# Nanobody design against a DUF2969 domain-containing protein from Lactobacillaceae

Target sequence: MSKKKQNIDVNLDEKKNSKGEVVQTLKIGSELIGEITTKESGMVADYRHKKTFPVKTVDEGIQMLISEYNLHH

Starting nanobody, numbered sequentially along the chain: DVQLVESGGGLVQAGGSLRLSCAASGFTFDDYDVYWGRQAPGKGREWVSGILVVMDTTAYASSVKGRFTISRDNAKNTLYLQMNNLKPEDTALYYCVKARGSDGSPLTLDDAYNYWGQGTQVTVSS

Here is the predicted structure of the unmutated complex.
Amino acid sequence: MSKKKQNIDVNLDEKKNSKGEVVQTLKIGSELIGEITTKESGMVADYRHKKTFPVKTVDEGIQMLISEYNLHH
Amino acid sequence: DVQLVESGGGLVQAGGSLRLSCAASGFTFDDYDVYWGRQAPGKGREWVSGILVVMDTTAYASSVKGRFTISRDNAKNTLYLQMNNLKPEDTALYYCVKARGSDGSPLTLDDAYNYWGQGTQVTVSS
């Protein structure tokens, strides 16, 4: 049985912040949606510096950020 | 056992195109995030592009978006990377990568979270 599909094309970049933590930056088109930071204490998704979500995986972070984006557009 | 076998690399002049393939086995192909990563000589591993299970998301690093197209054929268990308008900066060993967890995992290039193929070399001459 195939999983439900929802075709989303994004820009996902990876960098390290000043603390050495891995940060993935999520954009749709040229529009910055948010960042997902992997800290020693856990992973956090940050929607446009307005709202944060503790998440377990990058995929969960992407889902939360896209969902927030859709709610505000 | 998870197996990832890359092919399609080669020597190409700047502006040229290549298509990479990754034959995958040992897992239910469409249940896991799959990626392309690369490593240039003397540099760390770099995220390139991936197909994520979440919302069937197709993701690209900014350095390759608009030039590279990732796709997969679930019937053939094969991941592809179409690389157009190649630049000398794209010269690297390209790896097919599978996330370890079916519920997603960090999109990091760490062996703790991913299975890696052996890579296929892409060399772009100026």
């Amino acid at each position: 049985m195939s999983k439900k599909k929802q075709n989303i094309d994004v820009n996902l970049d990876e960098k390290k912040n000043s603390k050495g933590e891995v940060v993935q930056t999520l954009k749709i088109g040229s529009e910055l949606i948010g960042e997902i930071t992997t800290k020693e204490s856990g992973m956090v998704a940050d929607y446009r510096h307005k709202k944060t979500f503790p998440v377990k995986t990058v995929d969960e972070g992407i889902q939360m950020l896209i969902s927030e984006y859709n709610l505000h557009h | 056992d998870v197996q990832l076998v890359e092919s399609g690399g080669g020597l190409v002049q700047a502006g040229g195109s290549l298509r990479l393939s990754c034959a995958a086995s040992g897992f239910t192909f469409d249940d896991y995030d799959v990626y392309w990563g690369r490593q240039a000589p003397g540099k760390g591993r770099e995220w390139v592009s991936g197909i994520l299970v979440v919302m069937d998301t197709t993701a690209y690093a900014s350095s390759v978006k608009g030039r590279f197209t990732i796709s997969r054929d679930n019937a053939k268990n094969t991941l592809y990377l179409q690389m157009n308008n190649l630049k000398p900066e794209d010269t690297a060993l390209y790896y097919c990568v599978k996330a370890r967890g079916s519920d997603g995992s960090p999109l990091t290039l760490d062996d703790a979270y991913n299975y890696w193929g052996q890579g296929t070399q892409v060399t772009v001459s100026s």

All structures and binding effects here come from computation, not experiment.

## Mutant 1

Does changing the binder's alanine 59 to arginine give better affinity than the starting sequence, our initial working design?

Prediction: No, much poorer affinity. Ala59 in CDR2 packs against Leu12 on a target strand, and with arginine no reliable pose emerges. A long, charged side chain probably cannot fit this close, nonpolar contact.

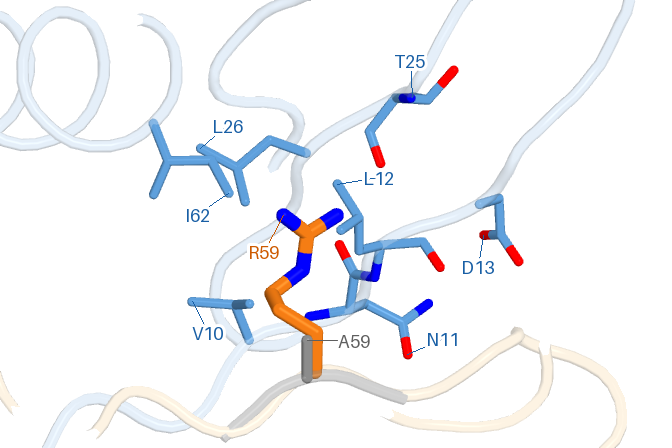
Alanine 59 to arginine, laid onto the earlier pose near target Val10, Leu12 and Ile62, with the old side chain gray, the new one orange and target residues blue. Throughout, dashed lines are the polar contacts of just the one model drawn; some don't hold up in repeat predictions, and the text doesn't count them.

## Mutant 2

Are leucine 52 to phenylalanine, threonine 58 to valine and glycine 104 to leucine together expected to enhance or reduce affinity?

Prediction: They are expected to reduce it. In CDR2, Phe52 packs against target Leu12, Asp59 and Ile62, where leucine only grazed the last two. Val58 keeps the backbone hydrogen bonds to target Ile8 and Val10, and CDR3 position 104 stays marginal. However, binder Trp47 loses its hydrogen bond to the target's Leu12 backbone, and binder Asp56 leaves target Lys5. These losses may outweigh the added packing, though no single change can be blamed.

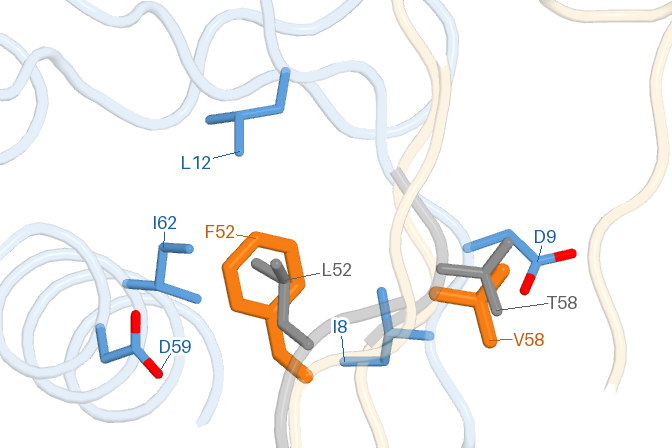
Threonine 58 to valine and leucine 52 to phenylalanine, with target Ile8, Asp9, Leu12, Asp59 and Ile62.

## Mutant 3

What is the expected effect on affinity of threonine 58 to glycine?

Prediction: A decrease. Binder Thr58 pairs its backbone with target Ile8 and Val10, whereas glycine only brushes Ile8 and the binder adopts a different pose. Glycine can make the same backbone bonds in principle, but its flexibility probably makes this strand-like pairing harder to hold.

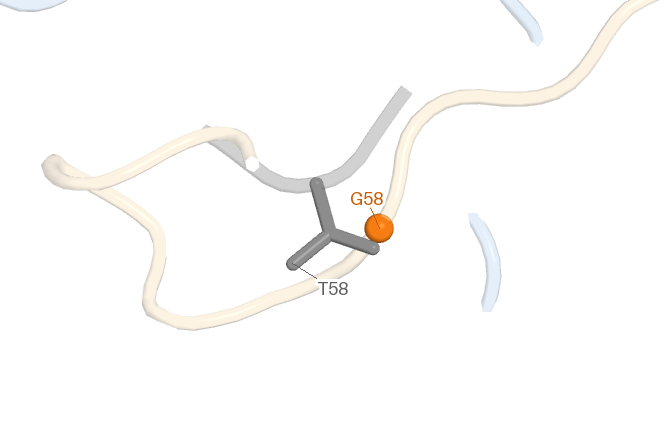
Threonine 58 to glycine, with the old binder laid onto the new pose and no target residue close enough to draw.

## Mutant 4

Does aspartate 31 to asparagine improve on the working design's affinity?

Prediction: No, affinity is about equal. Neither residue at this CDR1 position makes a steady target contact, so removing the charge appears to matter little.

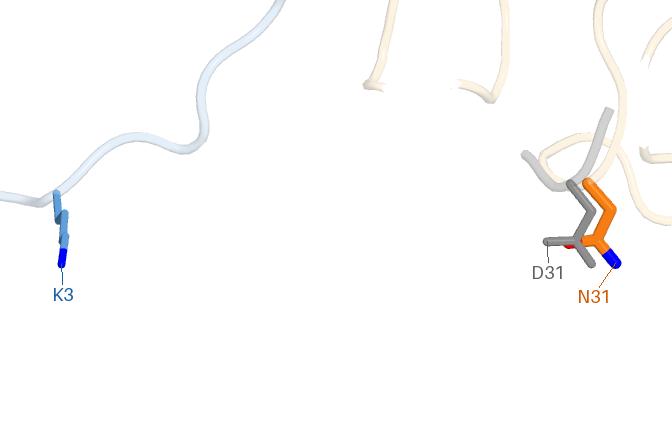
Aspartate 31 to asparagine, with target Lys3.

## Mutant 5

Is alanine 112 to arginine expected to be affinity-enhancing or affinity-reducing?

Prediction: It is expected to be enhancing. Neither residue at this CDR3 position has a lasting target contact, and binder Asp56 loses its packing on target Lys5, so the contacts do not explain the gain. Arg112 joins the working design.

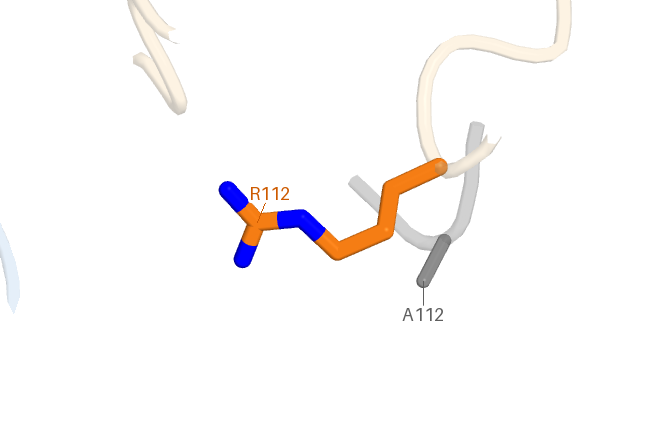
Alanine 112 to arginine, with no target residue close enough to draw.

## Mutant 6

How is affinity expected to respond to glycine 101 to arginine?

Prediction: It decreases. This CDR3 position makes no steady target contact before or after. The loop may depend on glycine's backbone freedom, but the contacts offer no explanation.

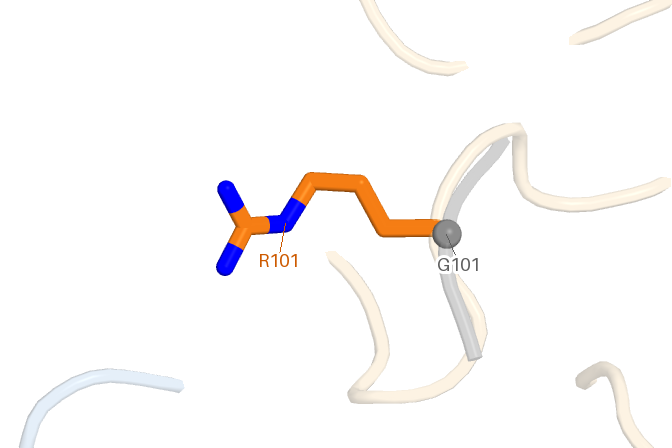
Glycine 101 to arginine, with no target residue near enough to show.

## Mutant 7

Do leucine 52 to valine, methionine 55 to leucine and serine 105 to tryptophan together give better affinity than the working design has?

Prediction: No, far poorer affinity. In the working design, CDR2 Met55 packs on Gln63 and Ile66 of the target helix, while binder Leu52 and Ser105 lightly touch the same helix. The mutant has no dependable pose. A bulky tryptophan in CDR3 could crowd the helix, but the three effects cannot be separated.

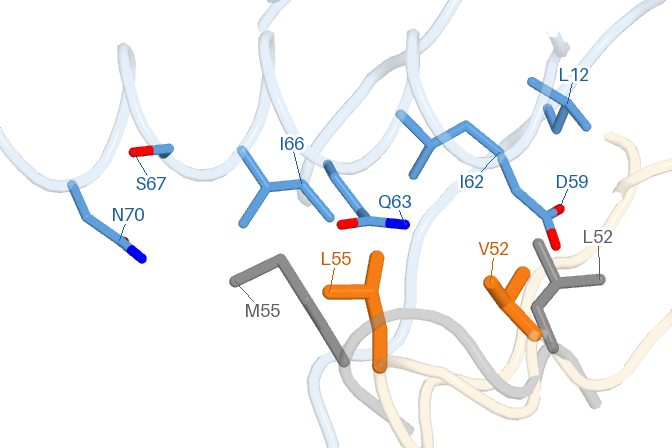
Methionine 55 to leucine and leucine 52 to valine, with target Leu12, Ile62, Gln63 and Ile66.

## Mutant 8

Is threonine 58 to arginine expected to enhance or reduce affinity?

Prediction: It is expected to reduce it. Arginine keeps the backbone pairing and packs on target Asp9, without forming a salt bridge. Threonine's hydrogen bond to target Asn7 disappears, as does the one from binder Ser62 to target Asn11. A new bond from binder Lys65 to the target's Gly29 backbone apparently does not compensate.

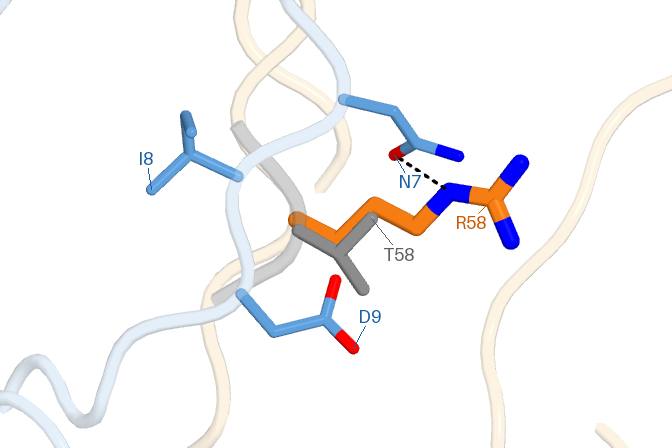
Threonine 58 to arginine, with target Asn7, Ile8 and Asp9.

## Mutant 9

What is the expected effect on affinity of methionine 55 to histidine?

Prediction: A large decrease. Histidine still packs on target Gln63 but loses Ile66, and binder Trp47 loses its hydrogen bond to target Leu12. A rigid, polar ring probably fits against the helix less easily than flexible methionine does.

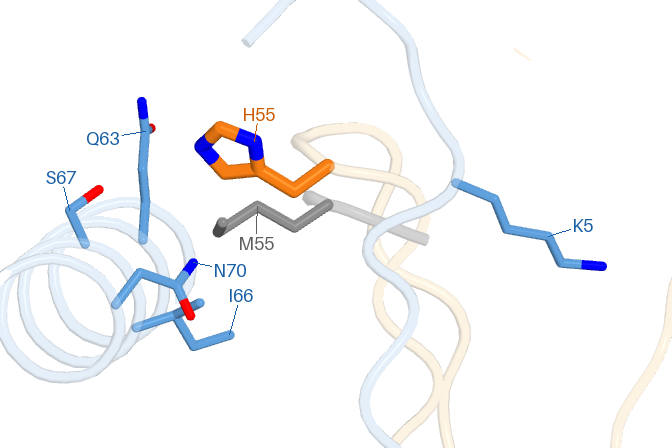
Methionine 55 to histidine, with target Lys5, Gln63, Ile66 and Asn70.

## Mutant 10

Do valine 54 to serine, aspartate 103 to leucine and glycine 104 to leucine together improve affinity?

Prediction: No, affinity is much poorer. In CDR2, Ser54 trades valine's packing on target Asp59 and Gln63 for a hydrogen bond to Gln63. The two CDR3 leucines only skim the target. Binder Thr58 gains a hydrogen bond to target Asp9, while binder Ser62 loses one to Asn11. Lost packing and a less flexible CDR3 are both plausible causes.

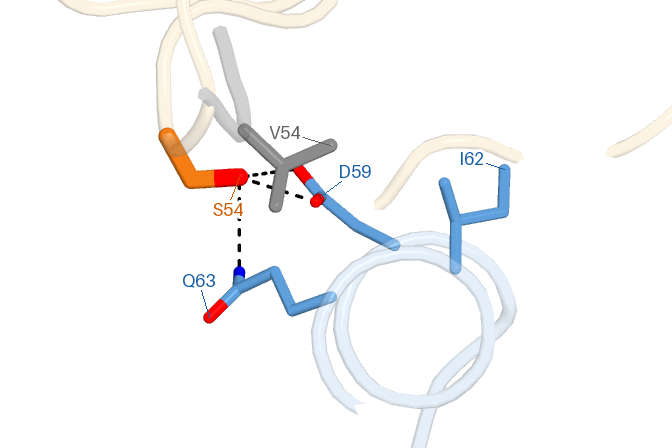
Valine 54 to serine, with target Asp59, Ile62 and Gln63.

## Mutant 11

Is the combination of threonine 58 to glycine, serine 105 to arginine and leucine 109 to methionine expected to enhance or reduce affinity?

Prediction: It is expected to be strongly reducing. Gly58 loses the backbone pairing and the bond to target Asn7. In CDR3, Arg105 only grazes target Val58, and Met109 loses leucine's light touch on target Glu14. Binder Thr57 leaves target Val10, and binder Lys65 swaps its hydrogen bond from target Asn11 to Gly29. The damage resembles that in mutant 3, although the CDR3 changes may add to it.

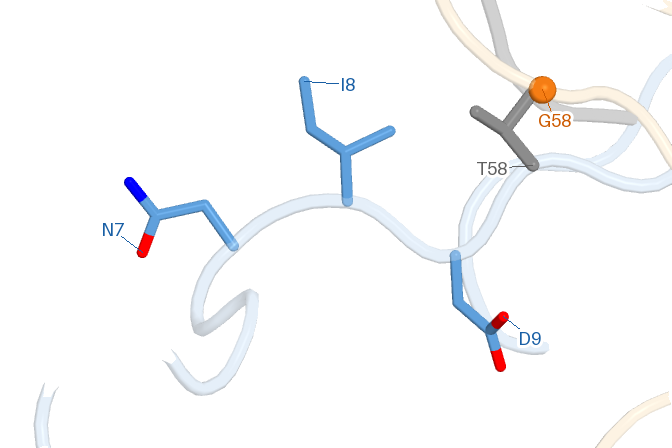
Threonine 58 to glycine, with target Asn7, Ile8 and Asp9.

## Mutant 12

What is the expected effect on affinity of leucine 52 to isoleucine, threonine 58 to arginine and leucine 107 to tryptophan?

Prediction: A large decrease. Ile52 packs on target Ile62, and Arg58 trades the bond to target Asn7 for a salt bridge with Asp9. CDR3 Trp107 packs on target Leu12 and Val58 as leucine did, but binder Trp47 loses its hydrogen bond to Leu12. The larger ring may crowd this patch, though that change is not tested alone.

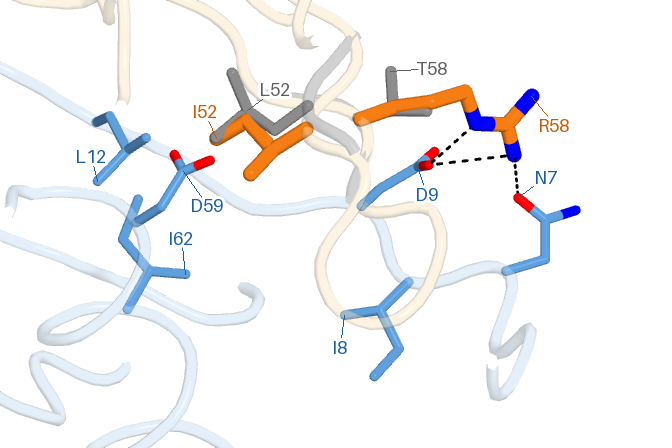
Threonine 58 to arginine and leucine 52 to isoleucine, with target Asn7, Asp9, Leu12 and Ile62.

## Mutant 13

Does leucine 109 to aspartate give better affinity than the working design has?

Prediction: No, far poorer affinity. Leu109 just reaches target Glu14, whereas aspartate has no steady contact and the pose shifts. Binder Tyr35, Trp47 and Val54 gain packing on the helix, but Trp47 loses its bond to target Leu12, Val54 leaves target Asp59 and Met55 leaves target Gln63. Repulsion from Glu14, or loss of a leucine that supports CDR3, could be responsible.

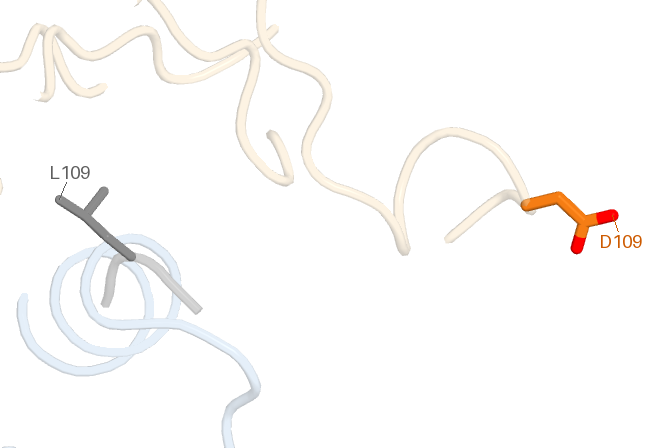
Leucine 109 to aspartate, with the old binder laid onto the new pose and no target residue close enough to draw.

## Mutant 14

Are aspartate 33 to serine, threonine 58 to arginine and threonine 108 to leucine together expected to enhance or reduce affinity?

Prediction: They are expected to enhance it. In CDR1, Asp33 sat near the like-charged target Asp59, and serine replaces that repulsion with a hydrogen bond. Arg58 forms a salt bridge with target Asp9 and keeps the backbone bond to Val10, though not the bonds to Asn7 and Ile8. In CDR3, Leu108 packs on target Val58, where threonine lay against Glu14 and Val22. Binder Leu52 gains packing on target Ile62, while binder Ser62 loses its bond to Asn11.

Arg58 alone was unfavorable in mutant 8, so the gain probably owes something to its partners. All three changes enter the working design.

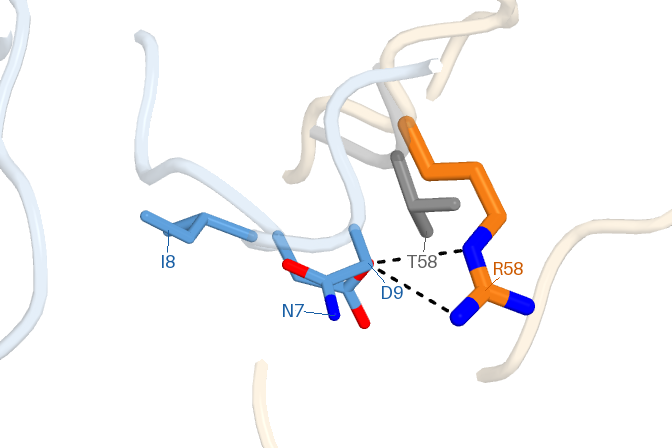
Threonine 58 to arginine, with target Asn7, Ile8 and Asp9.

## Mutant 15

How is affinity expected to respond to methionine 55 to glycine?

Prediction: It increases. Methionine now packs only on target Gln63, and glycine merely brushes Gln63 and Asn7. Binder Tyr60 gains a backbone hydrogen bond to target Asn11, while binder Ala59 loses its packing on Leu12. Removing the side chain may let CDR2 settle more comfortably, which would also fit the poor result with histidine. Gly55 is carried forward.

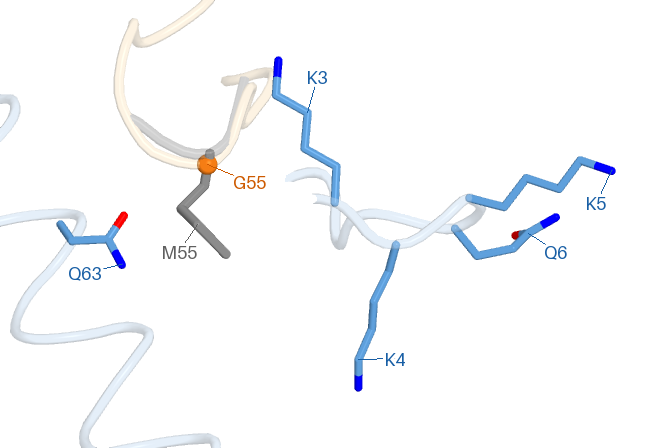
Methionine 55 to glycine, with target Lys4, Lys5, Gln6 and Gln63.

## Mutant 16

Does glycine 55 to asparagine improve on the working design's affinity?

Prediction: No, affinity is poorer. Asn55 hydrogen-bonds to target Gln63, and binder Ala59 and Ser62 regain their contacts with target Leu12 and Asn11. However, binder Thr57 loses its packing on target Ile66, and binder Pro106 leaves target Thr57. Room or flexibility at position 55 seems to be worth more than an extra hydrogen bond.

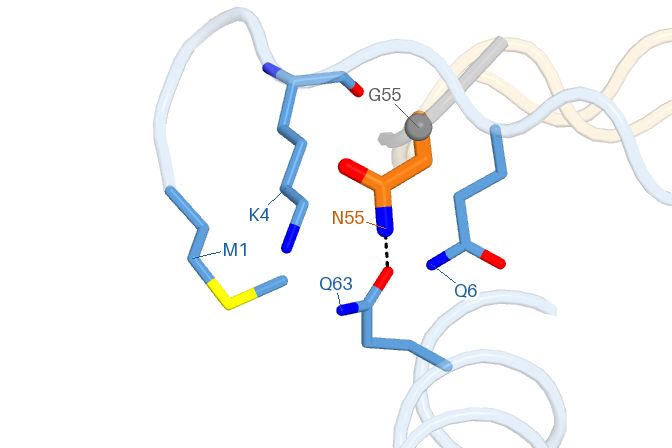
Glycine 55 to asparagine, with target Lys4, Gln6 and Gln63.

## Mutant 17

Are tyrosine 35 to phenylalanine, aspartate 103 to threonine and leucine 108 to phenylalanine together expected to enhance or reduce affinity?

Prediction: They are expected to reduce it. Phe35 in CDR1 lacks the hydroxyl that bonded to target Asp59. Thr103 keeps the backbone bond to target Thr57, and Phe108 extends its packing from target Val58 to Leu12 and Asp59. Binder Trp47 regains its bond to target Leu12, but binder Pro106 loses its contact with target Thr57. More packing at position 108 is evidently not enough, and the cause of the decline remains unresolved.

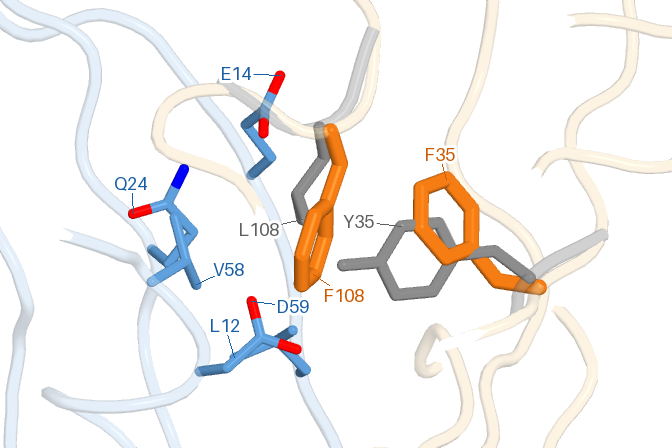
Leucine 108 to phenylalanine and tyrosine 35 to phenylalanine, with target Leu12, Val58 and Asp59.

## Mutant 18

What is the expected effect on affinity of valine 53 to lysine?

Prediction: None to speak of. Neither side chain at this CDR2 position holds a target contact. Binder Arg58 regains a backbone bond to target Ile8 as binder Tyr60 loses one to Asn11, which may be an even trade. Val53 stays.

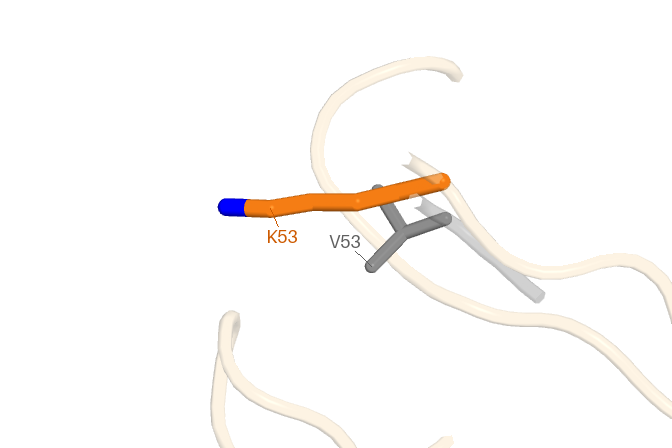
Valine 53 to lysine, with no target residue close enough to draw.

## Mutant 19

Does tyrosine 35 to tryptophan give better affinity than the working design has?

Prediction: No, about equal affinity. Tryptophan loses the hydrogen bond to target Asp59. Binder Trp47 and Ala59 regain contacts with target Leu12, and Arg58 with Ile8, while binder Thr57, Tyr60 and Pro106 each lose one. Tyrosine's bond thus appears dispensable when other contacts compensate, so its loss need not explain mutant 17. Tyr35 stays.

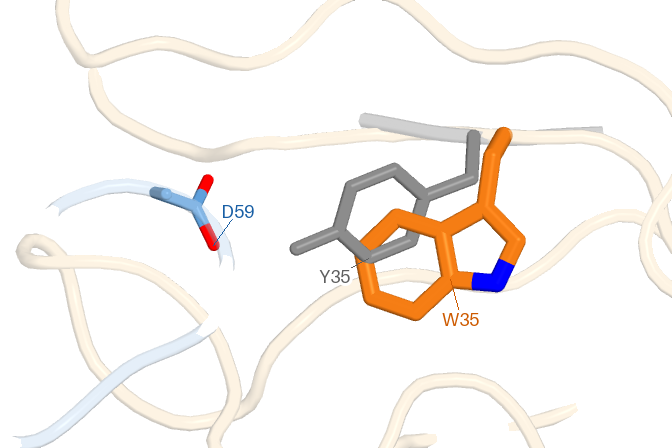
Tyrosine 35 to tryptophan, with target Asp59.

## What the predictions favor

The best design is mutant 15, which has a confidently modelled interface and is predicted to bind far better than the starting nanobody. It carries aspartate 33 to serine, methionine 55 to glycine, threonine 58 to arginine, threonine 108 to leucine and alanine 112 to arginine.

Final sequence: DVQLVESGGGLVQAGGSLRLSCAASGFTFDDYSVYWGRQAPGKGREWVSGILVVGDTRAYASSVKGRFTISRDNAKNTLYLQMNNLKPEDTALYYCVKARGSDGSPLLLDDRYNYWGQGTQVTVSS

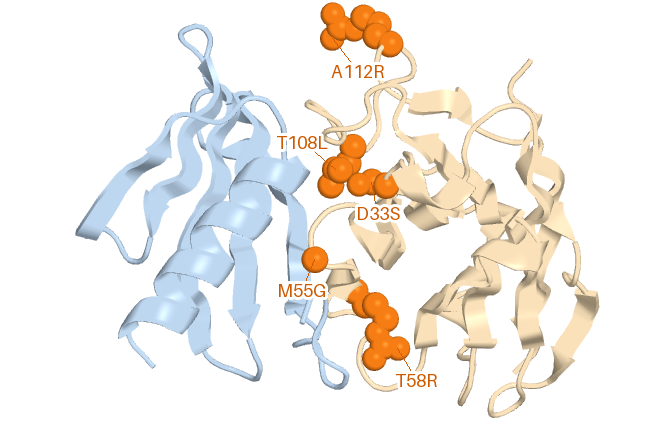
The whole final complex, with the target pale blue, the binder pale orange and side chains that differ from the start as orange spheres.

Along the target strand, the predictions favor backbone pairing from binder positions 58 and 60 to target Val10 and Leu12. Binder Ser62 and Lys65 add hydrogen bonds to target Asp13 and Asn11. Arginine at 58 can form a salt bridge with target Asp9, but it is favored only alongside Ser33 and Leu108.

At the target helix, they favor a neutral hydrogen-bond donor such as Ser33 facing target Asp59, with Tyr35 as a replaceable second donor. Binder Trp47, Leu52, Val54, Thr57 and Leu108 supply largely nonpolar packing on target Leu12, Ile62, Gln63, Ile66 and Val58, respectively. CDR3 also grips the start of the helix through backbone bonds from Asp103 and Ser105. Glycine is preferred at 55, and arginine at 112 helps for reasons the contacts do not reveal.

The predictions argue against glycine at binder position 58, arginine at 59 or 101, histidine or asparagine at 55, and aspartate at 109. An acid facing target Asp59 and bulky aromatics at 52, 105, 107 or 108 also look unpromising, although that evidence comes only from combined changes.